How does the starting design, a nanobody, sit on its target, a bacterial DUF2007 domain-containing protein? The binding effects described here are plausible, but they and the structures are computed, not measured.

Target sequence: MKNHTLVLCESKIIISGLSLLLKENGFTPIVKSGTIPGYDLTLDMDELYVDNEDLESSKKYVEVYKQQIEKKD

Starting nanobody, numbered sequentially along the chain: QVQLQESGGGLVQPGGSLRLSCSASGSSVSDYVMGWYRQALGKQRELVANILTTGSTMYIDSVKGRFTISRDNAKNMVYLQMNSLKPEDTAVYFCNARDTSNPYPEDDKVYWGQGTQVTVSS

A model of the two together, with the target as the first chain:
């Protein structure tokens, strides 16, 4: 049964910042290191998941955060 | 269950362009994190680009600004537009579909295409 949505895959620093922002706003995101099961593949990226029940309510925080990291380029 | 078939690989000169296509059947591409991976001779398979179920895209640094991943949900297709190709991009390219609704990897369902060869050489 589908319970979560992967909403951002980025560097550890970027994912850590979004995780903190979401936690400060009452969400419980899940962060994991990117791997592909059954293959010895390690992504140099972290993955941030939100509960599906939180997807719409967290969307504005995720979108604002993504715009902020794009401006630092 | 989703089945994936890549096409569009070939031989191209440095600076050239190719568009890879991934045709999916059995399930909608909109239900998966779709990705392109590549494997050069003697190296491990590496991520190139992802498109998430939300539509958000991610690229590894070496292809940013040159490659674009996209999907067409109506045609059930995923594409990789590759511009300004370099010899270092030479690899077999694989389409990948990943069901990431459970963040614990042993429960993920992962599907691969057979791959398409891209060779960048003068």
């Amino acid at each position: 049964m589908k319970n979560h949505t992967l909403v951002l895959c980025e560097s550890k620093i970027i994912i850590s910042g979004l995780s903190l922002l979401l936690k400060e706003n009452g969400f419980t995101p899940i962060v994991k290191s990117g791997t592909i099961p059954g293959y010895d593949l390690t992504l140099d990226m972290d993955e941030l998941y939100v509960d599906n029940e939180d997807l719409e309510s967290s969307k504005k925080y995720v979108e604002v955060y993504k715009q902020q990291i794009e401006k630092k380029d | 269950q989703v089945q994936l078939q890549e096409s569009g690989g070939g031989l191209v000169q440095p600076g050239g362009s190719l568009r890879l296509s991934c045709s999916a059947s059995g399930s909608s591409v909109s239900d998966y994190v779709m990705g392109w991976y590549r494997q050069a001779l003697g190296k491990q398979r590496e991520l190139v680009a992802n498109i998430l179920t939300t539509g958000s895209t991610m690229y590894i640094d070496s292809v940013k600004g040159r490659f674009t991943i996209s999907r067409d949900n109506a045609k059930n297709m995923v594409y990789l537009q590759m511009n300004s190709l370099k010899p270092e991009d030479t690899a077999v390219y694989f389409c990948n579909a990943r069901d990431t609704s459970n963040p614990y990897p042993e429960d993920d369902k992962v599907y691969w295409g057979q791959g398409t060869q891209v060779t960048v050489s003068s």

In the modelled complex, the second and third binding loops (CDR2 and CDR3) do most of the work. In CDR2, Leu52 lies against target Leu6, Val7 and Leu8, Ser56 hydrogen-bonds to target Lys66, and Met58 covers target Cys9 and Met45. In CDR3, Arg98 forms a salt bridge with target Glu47, while Pro103 nestles among target His4, Ile30 and Tyr49. Framework residues Tyr37, Arg45, Leu47 and Trp112 add contacts at the edge, around target Ile36 to Leu43. This design is the first incumbent.

What happens with phenylalanine in place of Leu52, serine in place of Thr100, glutamate in place of Tyr104 and leucine in place of Pro105? Leu52 touches target Leu6, Val7 and Leu8; Thr100 touches target Leu6 and Tyr49; Tyr104 grazes target Lys32; Pro105 rests on target Lys32 and Pro37.

Prediction: this mutant comes out behind, and the incumbent stays. The model cannot place the changed side chains reliably, so the contacts do not say which mutation hurts.

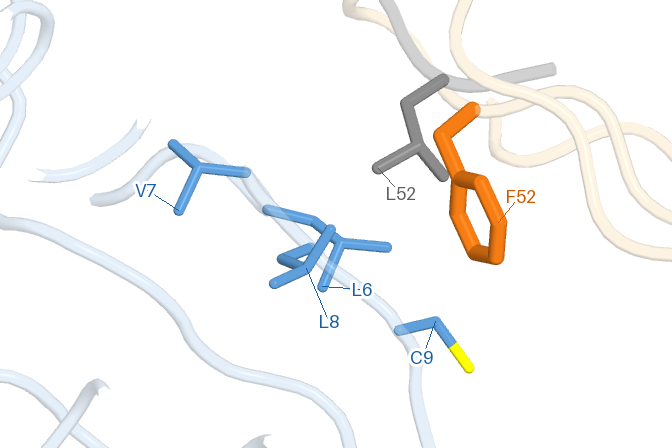
Phenylalanine in place of Leu52, near target Leu6, Val7, Leu8 and Cys9; the old side chain is gray, the new one orange and the target blue. In every panel, a dashed line is a polar contact in that particular model; the discussion ignores those that don't recur across predictions.

What if the mutations are alanine in place of Val33, tyrosine in place of Met58, alanine in place of Pro105 and glutamine in place of Val110? Val33, in CDR1, only brushes target Leu6. Met58 covers target Cys9 and Met45, Pro105 rests on target Lys32 and Pro37, and Val110 meets target Ile36.

Prediction: the mutant comes out far ahead, and all four mutations carry forward. Tyr58 keeps both old contacts and adds target Glu10, Ala105 makes a backbone hydrogen bond to target Lys32, and Gln110 moves to target Pro37. Ala33 has no lasting contact. The broader reach of an aromatic ring at 58 may help, but the four shares cannot be separated.

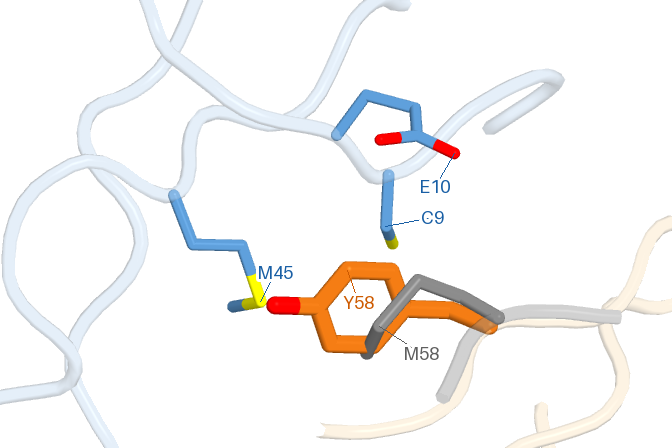
Tyrosine in place of Met58, near target Cys9, Glu10 and Met45.

Can the incumbent take leucine in place of Thr54, aspartate in place of Tyr58, aspartate in place of Thr100 and lysine in place of Ser101? Thr54 touches target Val7, Tyr58 covers target Cys9, Glu10 and Met45, and Thr100 meets target Leu6. Ser101 lies on target Lys2 and pairs backbone to backbone with target His4.

Prediction: it comes out far behind, so the incumbent stands. No dependable placement emerges. Part of the cost may be charge: Asp58 would face target Glu10, and Lys101 would face target Lys2.

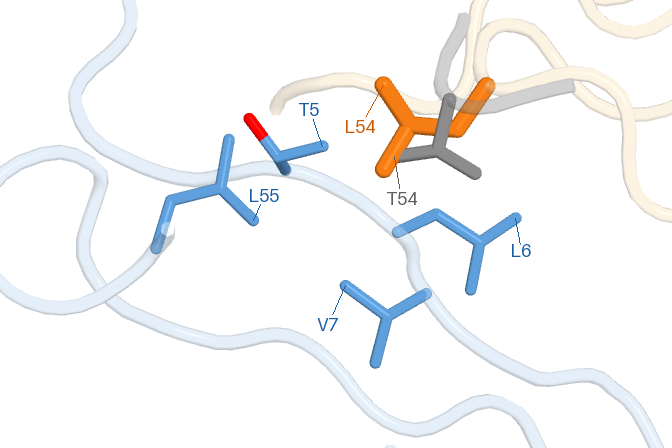
Leucine in place of Thr54, near target Thr5, Leu6, Val7 and Leu55.

How does the interface respond to aspartate in place of Leu52, glutamine in place of Asn102, threonine in place of Pro103 and arginine in place of Tyr104? Leu52 now reaches target Cys9 as well as Leu6, Val7 and Leu8. Asn102 grazes target Met1 and Lys32, Pro103 sits among target His4, Ile30 and Tyr49, and Tyr104 meets target Ile30.

Prediction: far behind again, with the incumbent unchanged. The modelled position is too uncertain to read new contacts. A charged Asp52 probably suits the greasy strand poorly, though the other three mutations may share the blame.

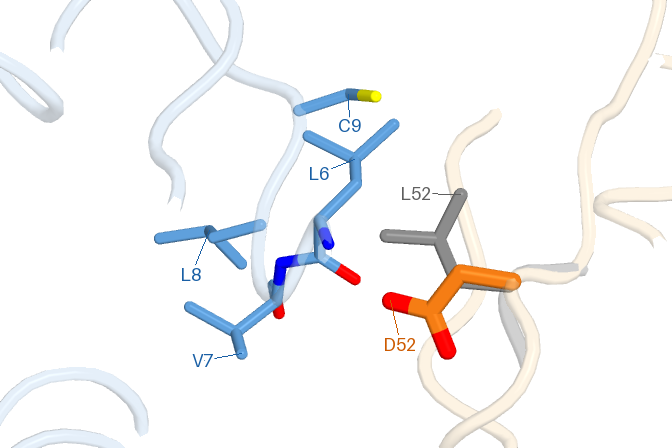
Aspartate in place of Leu52, laid onto the earlier design's pose, near target Leu6, Val7, Leu8 and Cys9.

What does phenylalanine in place of Thr100 do on its own? The threonine, in CDR3, makes a small contact with target Leu6.

Prediction: this single mutation comes out far behind, and Thr100 stays. The model loses a trustworthy placement. Phenylalanine is much larger than threonine, so crowding is a likely reason.

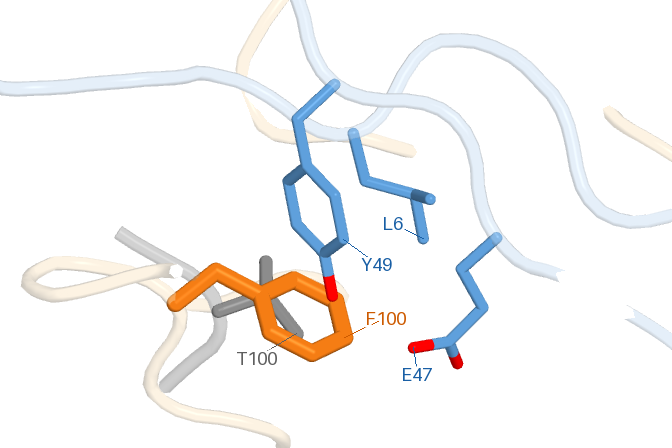
Phenylalanine in place of Thr100, near target Leu6, Glu47 and Tyr49.

Could lysine in place of Tyr58 and tyrosine in place of Gln110 work together? Tyr58 spans target Cys9, Glu10 and Met45, while Gln110 rests on target Pro37.

Prediction: the pair comes out far behind, and neither mutation is kept. Lys58 does form a salt bridge with target Glu10 and still touches Met45, but it loses Cys9, as does Leu52. Tyr110 shifts to target Ile36, and Arg98 ends up near target Lys32, a pairing of like charges. One new salt bridge apparently does not make up for these changes.

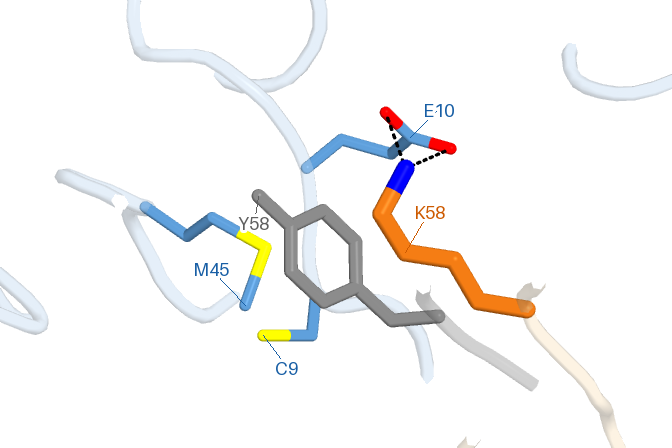
Lysine in place of Tyr58, near target Cys9, Glu10 and Met45.

What about asparagine in place of Ser56? The serine, in CDR2, has one hydrogen bond, to target Lys66.

Prediction: the mutant comes out ahead, and Asn56 carries forward. It keeps the bond to Lys66, adds one to the backbone of target Val7, and lies against target Leu8. Pro103 gains a backbone hydrogen bond to target Lys32, while Arg45 gives up its contacts with target Tyr39. The longer polar side chain probably reaches more of the target.

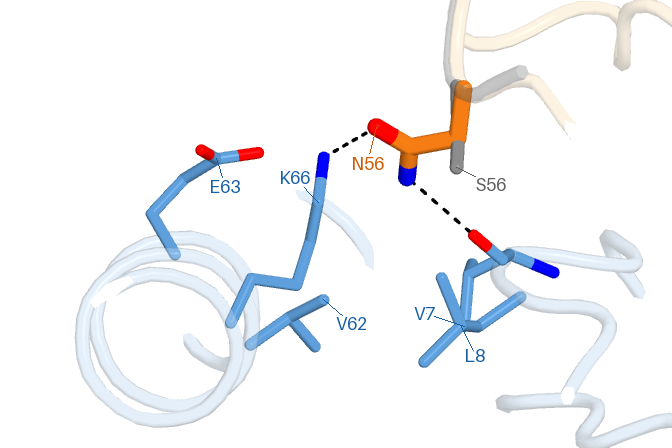
Asparagine in place of Ser56, near target Val7, Leu8, Val62, Glu63 and Lys66.

Does the site accept histidine in place of Tyr58 with tyrosine in place of Pro103? Tyr58 covers target Cys9, Glu10 and Met45. Pro103 touches target His4, Ile30 and Tyr49, and its backbone bonds to target Lys32.

Prediction: far behind, so the incumbent holds. His58 hydrogen-bonds to Glu10 and to the backbone of Cys9, and still touches Met45. Tyr103 keeps its three neighbors but loses the bond to Lys32, and Tyr104 loses target Ile30. The smaller ring at 58 and the bulkier residue at 103 may both matter; the pair does not separate them.

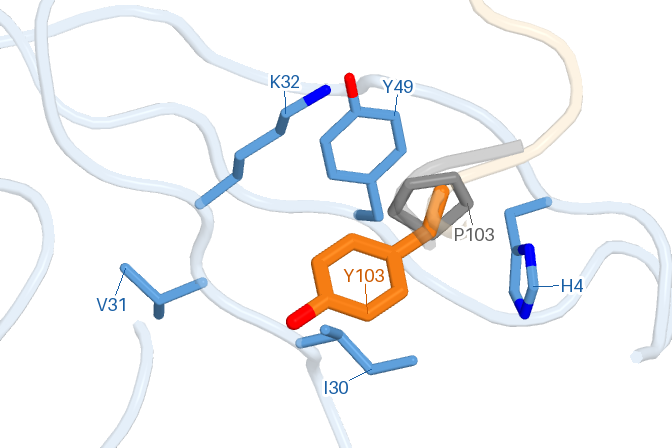
Tyrosine in place of Pro103, near target His4, Ile30, Val31, Lys32 and Tyr49.

What follows from phenylalanine in place of Leu52 and phenylalanine in place of Tyr104? Leu52 lines target Leu6, Val7, Leu8 and Cys9; Tyr104 rests on target Ile30.

Prediction: the double mutant comes out far behind and is dropped. Its placement cannot be trusted. Both new residues are greasy, so polarity is an unlikely culprit; the larger ring at 52 may simply fit badly.

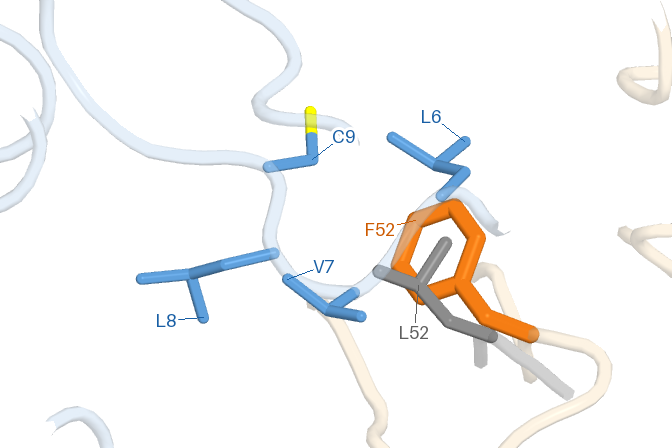
Phenylalanine in place of Leu52, near target Leu6, Val7, Leu8 and Cys9.

How do methionine in place of Tyr58, aspartate in place of Glu106, serine in place of Asp108 and lysine in place of Gln110 fare? Tyr58 holds target Cys9, Glu10 and Met45. Glu106 has no lasting contact, Asp108 grazes target Lys32 and Tyr49, and Gln110 grazes target Pro37.

Prediction: far behind, with the incumbent kept. The binder settles in a different pose. Met58 now skims target Phe27, Ser57 and Tyr61, Asp106 grazes target Lys23, and Ser108 sits on target Thr28. Lys110 also touches Thr28 and forms salt bridges with target Asp51, Glu53 and Asp54. Its positive charge may help draw the binder there.

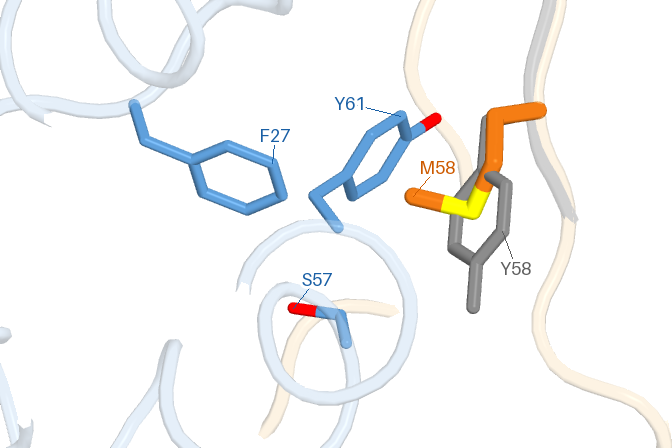
Methionine in place of Tyr58, with the old binder laid onto the new pose, near target Phe27, Ser57 and Tyr61.

And methionine in place of Tyr58 alone, giving up the ring over target Cys9, Glu10 and Met45?

Prediction: the lone mutation still comes out far behind, and Tyr58 stays. Met58 touches only Cys9. Leu52 loses Cys9, Asn56 loses target Leu8, and Ser101 loses its backbone pairing with target His4. Methionine is greasy but lacks the aromatic ring, which seems to matter here.

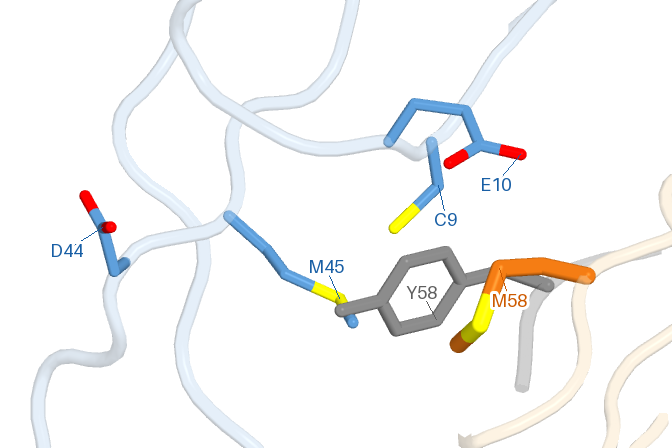
Methionine in place of Tyr58, near target Cys9, Glu10, Asp44 and Met45.

What if glycine replaces Tyr58, tyrosine replaces Pro103, tyrosine replaces Asp108 and valine replaces Gln110? Tyr58 and Pro103 hold their usual places, on target Cys9, Glu10 and Met45 and on target His4, Ile30 and Tyr49, with Pro103 also bonded through its backbone to Lys32. Asp108 and Gln110 have only fleeting contacts, with target Lys32 and Tyr49 and with Pro37.

Prediction: far behind, and nothing carries over. The new placement is unreliable. Glycine has no side chain to cover the patch under Tyr58, a probable part of the loss.

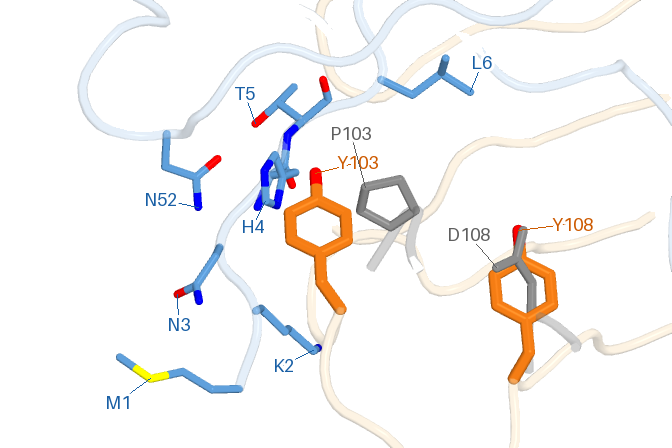
Tyrosine in place of Pro103 and of Asp108, laid onto the earlier design's pose, near target Met1 to Leu6 and Asn52.

Is serine in place of Thr54 a harmless trim? Threonine's side chain rests on target Val7.

Prediction: the mutant comes out behind, though not by the widest margin, and Thr54 stays. Ser54 hydrogen-bonds to the backbone of Val7 but no longer rests against it. Losing threonine's methyl group is the likely cost.

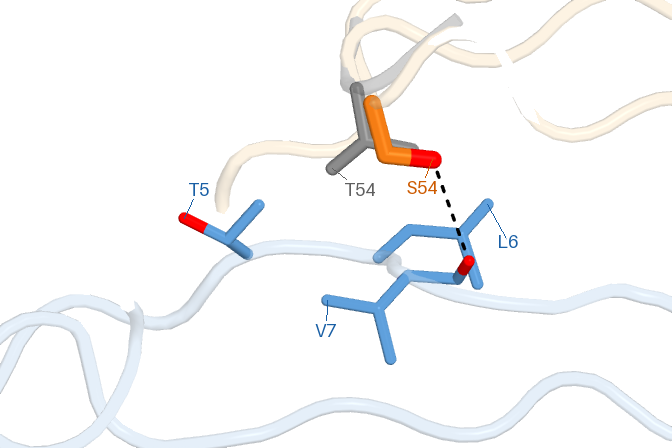
Serine in place of Thr54, near target Thr5, Leu6 and Val7.

What do phenylalanine in place of Tyr104 and glutamate in place of Asp108 bring? Tyr104 meets target Ile30, and Asp108 brushes target Lys32 and Tyr49.

Prediction: the pair comes out ahead, and both mutations carry forward. Phe104 touches target His4 as well as Ile30, Glu108 has no lasting contact, and Asn96 and Arg98 both gain target Pro37. A less polar ring plausibly suits Ile30, but the two mutations are not tested apart.

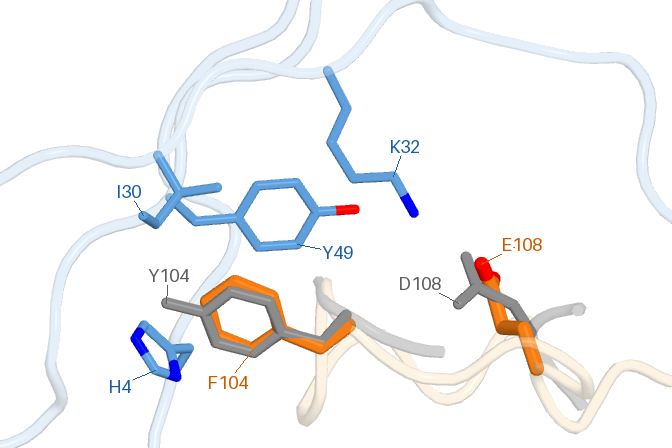
Phenylalanine in place of Tyr104 and glutamate in place of Asp108, near target His4, Ile30, Lys32 and Tyr49.

Will glutamine in place of Leu52 serve, where leucine covers target Leu6, Val7, Leu8 and Cys9?

Prediction: this single mutation comes out far behind, and Leu52 remains. The modelled placement becomes unreliable. Glutamine is polar, a probable mismatch for so greasy a patch.

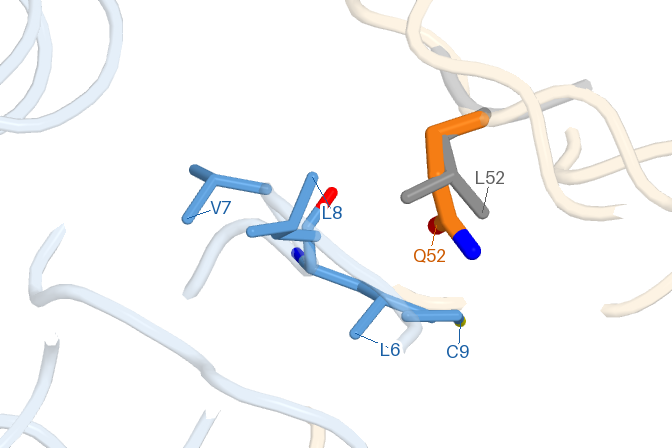
Glutamine in place of Leu52, laid onto the earlier design's pose, near target Leu6, Val7, Leu8 and Cys9.

How about valine in place of Leu52, lysine in place of Thr54, aspartate in place of Asn56 and proline in place of Phe104? Leu52 covers target Leu6 to Cys9, and Thr54 rests on target Val7. Asn56 bonds to target Lys66 and to the backbone of Val7 while touching Leu8; Phe104 meets target His4 and Ile30.

Prediction: far behind, and the incumbent stays. No placement is firm enough to interpret. Valine is smaller than leucine and proline lacks an aromatic ring, so lost coverage may contribute, but no single mutation can be blamed.

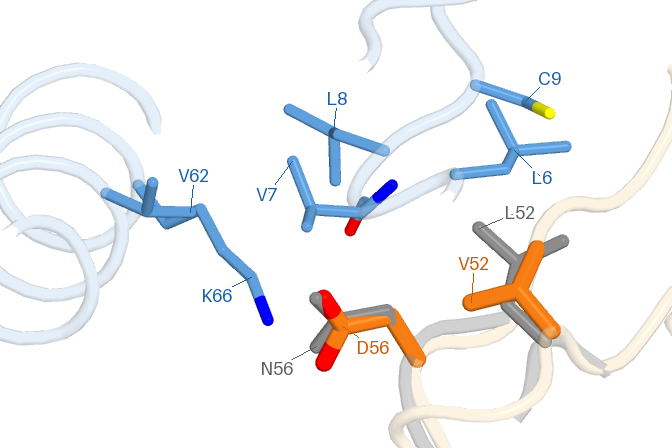
Valine in place of Leu52 and aspartate in place of Asn56, laid onto the earlier design's pose, near target Leu6 to Cys9, Val62 and Lys66.

Can isoleucine in place of Thr54 and tryptophan in place of Asn102 add grip? Thr54 touches target Val7, and Asn102 touches target Met1.

Prediction: the mutant comes out behind, and both old residues stay. Ile54 keeps Val7, and Trp102 spreads over target Met1, Lys2 and Asn3, yet Asp99 loses its salt bridge with Lys2. That lost charge pairing may outweigh the added surface.

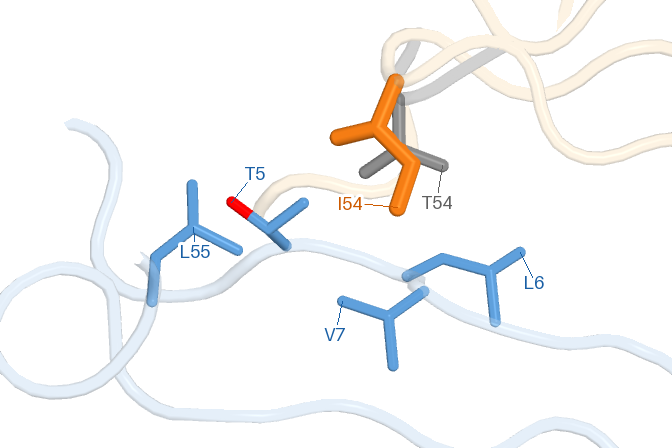
Isoleucine in place of Thr54, near target Thr5, Leu6, Val7 and Leu55.

What becomes of arginine in place of Leu52 with threonine in place of Ser101? Leu52 covers target Leu6, Val7, Leu8 and Cys9; Ser101 lies on target Lys2 and pairs through its backbone with target Asn3 and His4.

Prediction: far behind, with no change to the incumbent. The model offers no dependable placement. A charged arginine against the greasy strand is the likelier problem, though threonine's part is unknown.

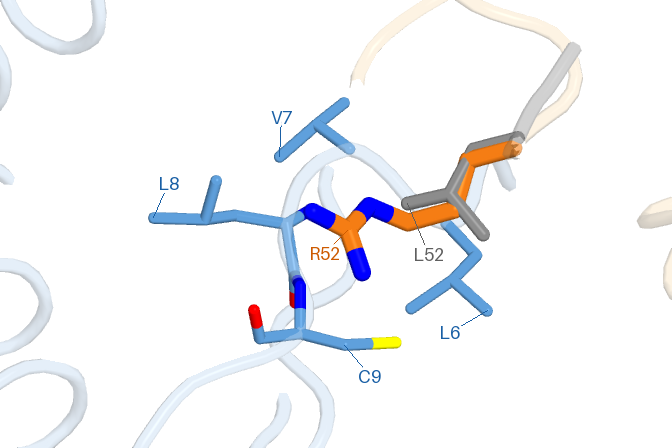
Arginine in place of Leu52, laid onto the earlier design's pose, near target Leu6, Val7, Leu8 and Cys9.

Finally, what do methionine in place of Tyr58 and lysine in place of Gln110 do as a pair? Tyr58 covers target Cys9, Glu10 and Met45, and Gln110 rests on target Pro37.

Prediction: the pair comes out far behind. The binder again takes a different pose, with Met58 on target Phe27 and Tyr61, and Lys110 on Thr28 with salt bridges to Asp51, Glu53 and Asp54. Methionine alone at 58 does not move the binder this way, so the attraction of Lys110 to that acidic patch probably contributes.

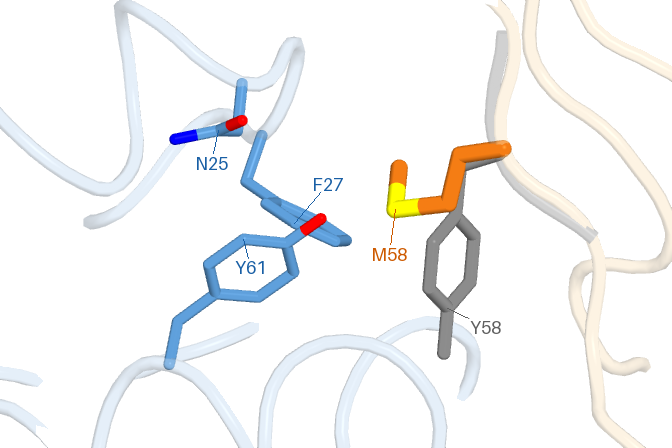
Methionine in place of Tyr58, with the old binder laid onto the new pose, near target Asn25, Phe27 and Tyr61.

Which design ends as the overall best? It is the incumbent carrying Ala33, Asn56, Tyr58, Phe104, Ala105, Glu108 and Gln110, and it comes out far ahead of the start in the prediction.

Final sequence: QVQLQESGGGLVQPGGSLRLSCSASGSSVSDYAMGWYRQALGKQRELVANILTTGNTYYIDSVKGRFTISRDNAKNMVYLQMNSLKPEDTAVYFCNARDTSNPFAEDEKQYWGQGTQVTVSS

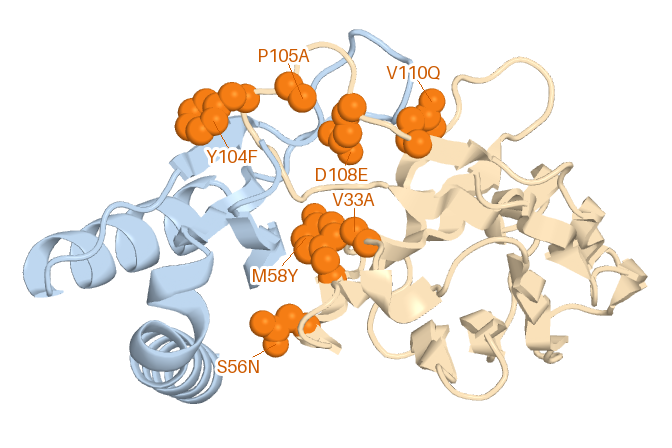
The whole final complex, target pale blue and binder pale orange, with the side chains that differ from the start as orange spheres.

What, then, does this target want from a binder? The predictions favor a greasy, well-filled center with polar contacts around it. Position 52 carries target Leu6 to Cys9 and favors leucine: glutamine fails alone, and phenylalanine, valine, aspartate and arginine all fail in company. Position 58 favors tyrosine over target Cys9, Glu10 and Met45. Methionine alone falls far behind, and lysine, histidine, aspartate and glycine do no better in combinations, even when a new polar bond to Glu10 forms.

Beside them, position 56 favors asparagine, which reaches target Lys66 and the backbone of Val7, and position 54 favors threonine over serine. In CDR3, position 100 favors a small residue, since phenylalanine alone costs a great deal. Keeping Pro103, Ser101 and the salt bridges from Asp99 to target Lys2 and from Arg98 to target Glu47 looks prudent, though no mutation tests these alone. Phenylalanine at 104 is promising but unproven by itself: it gains beside Glu108 and fails beside Phe52.

The predictions advise against polar or charged residues at 52, loss of the tyrosine ring at 58, and bulk at 100. They also urge caution with lysine at 110, which appears only in mutants that shift to another site.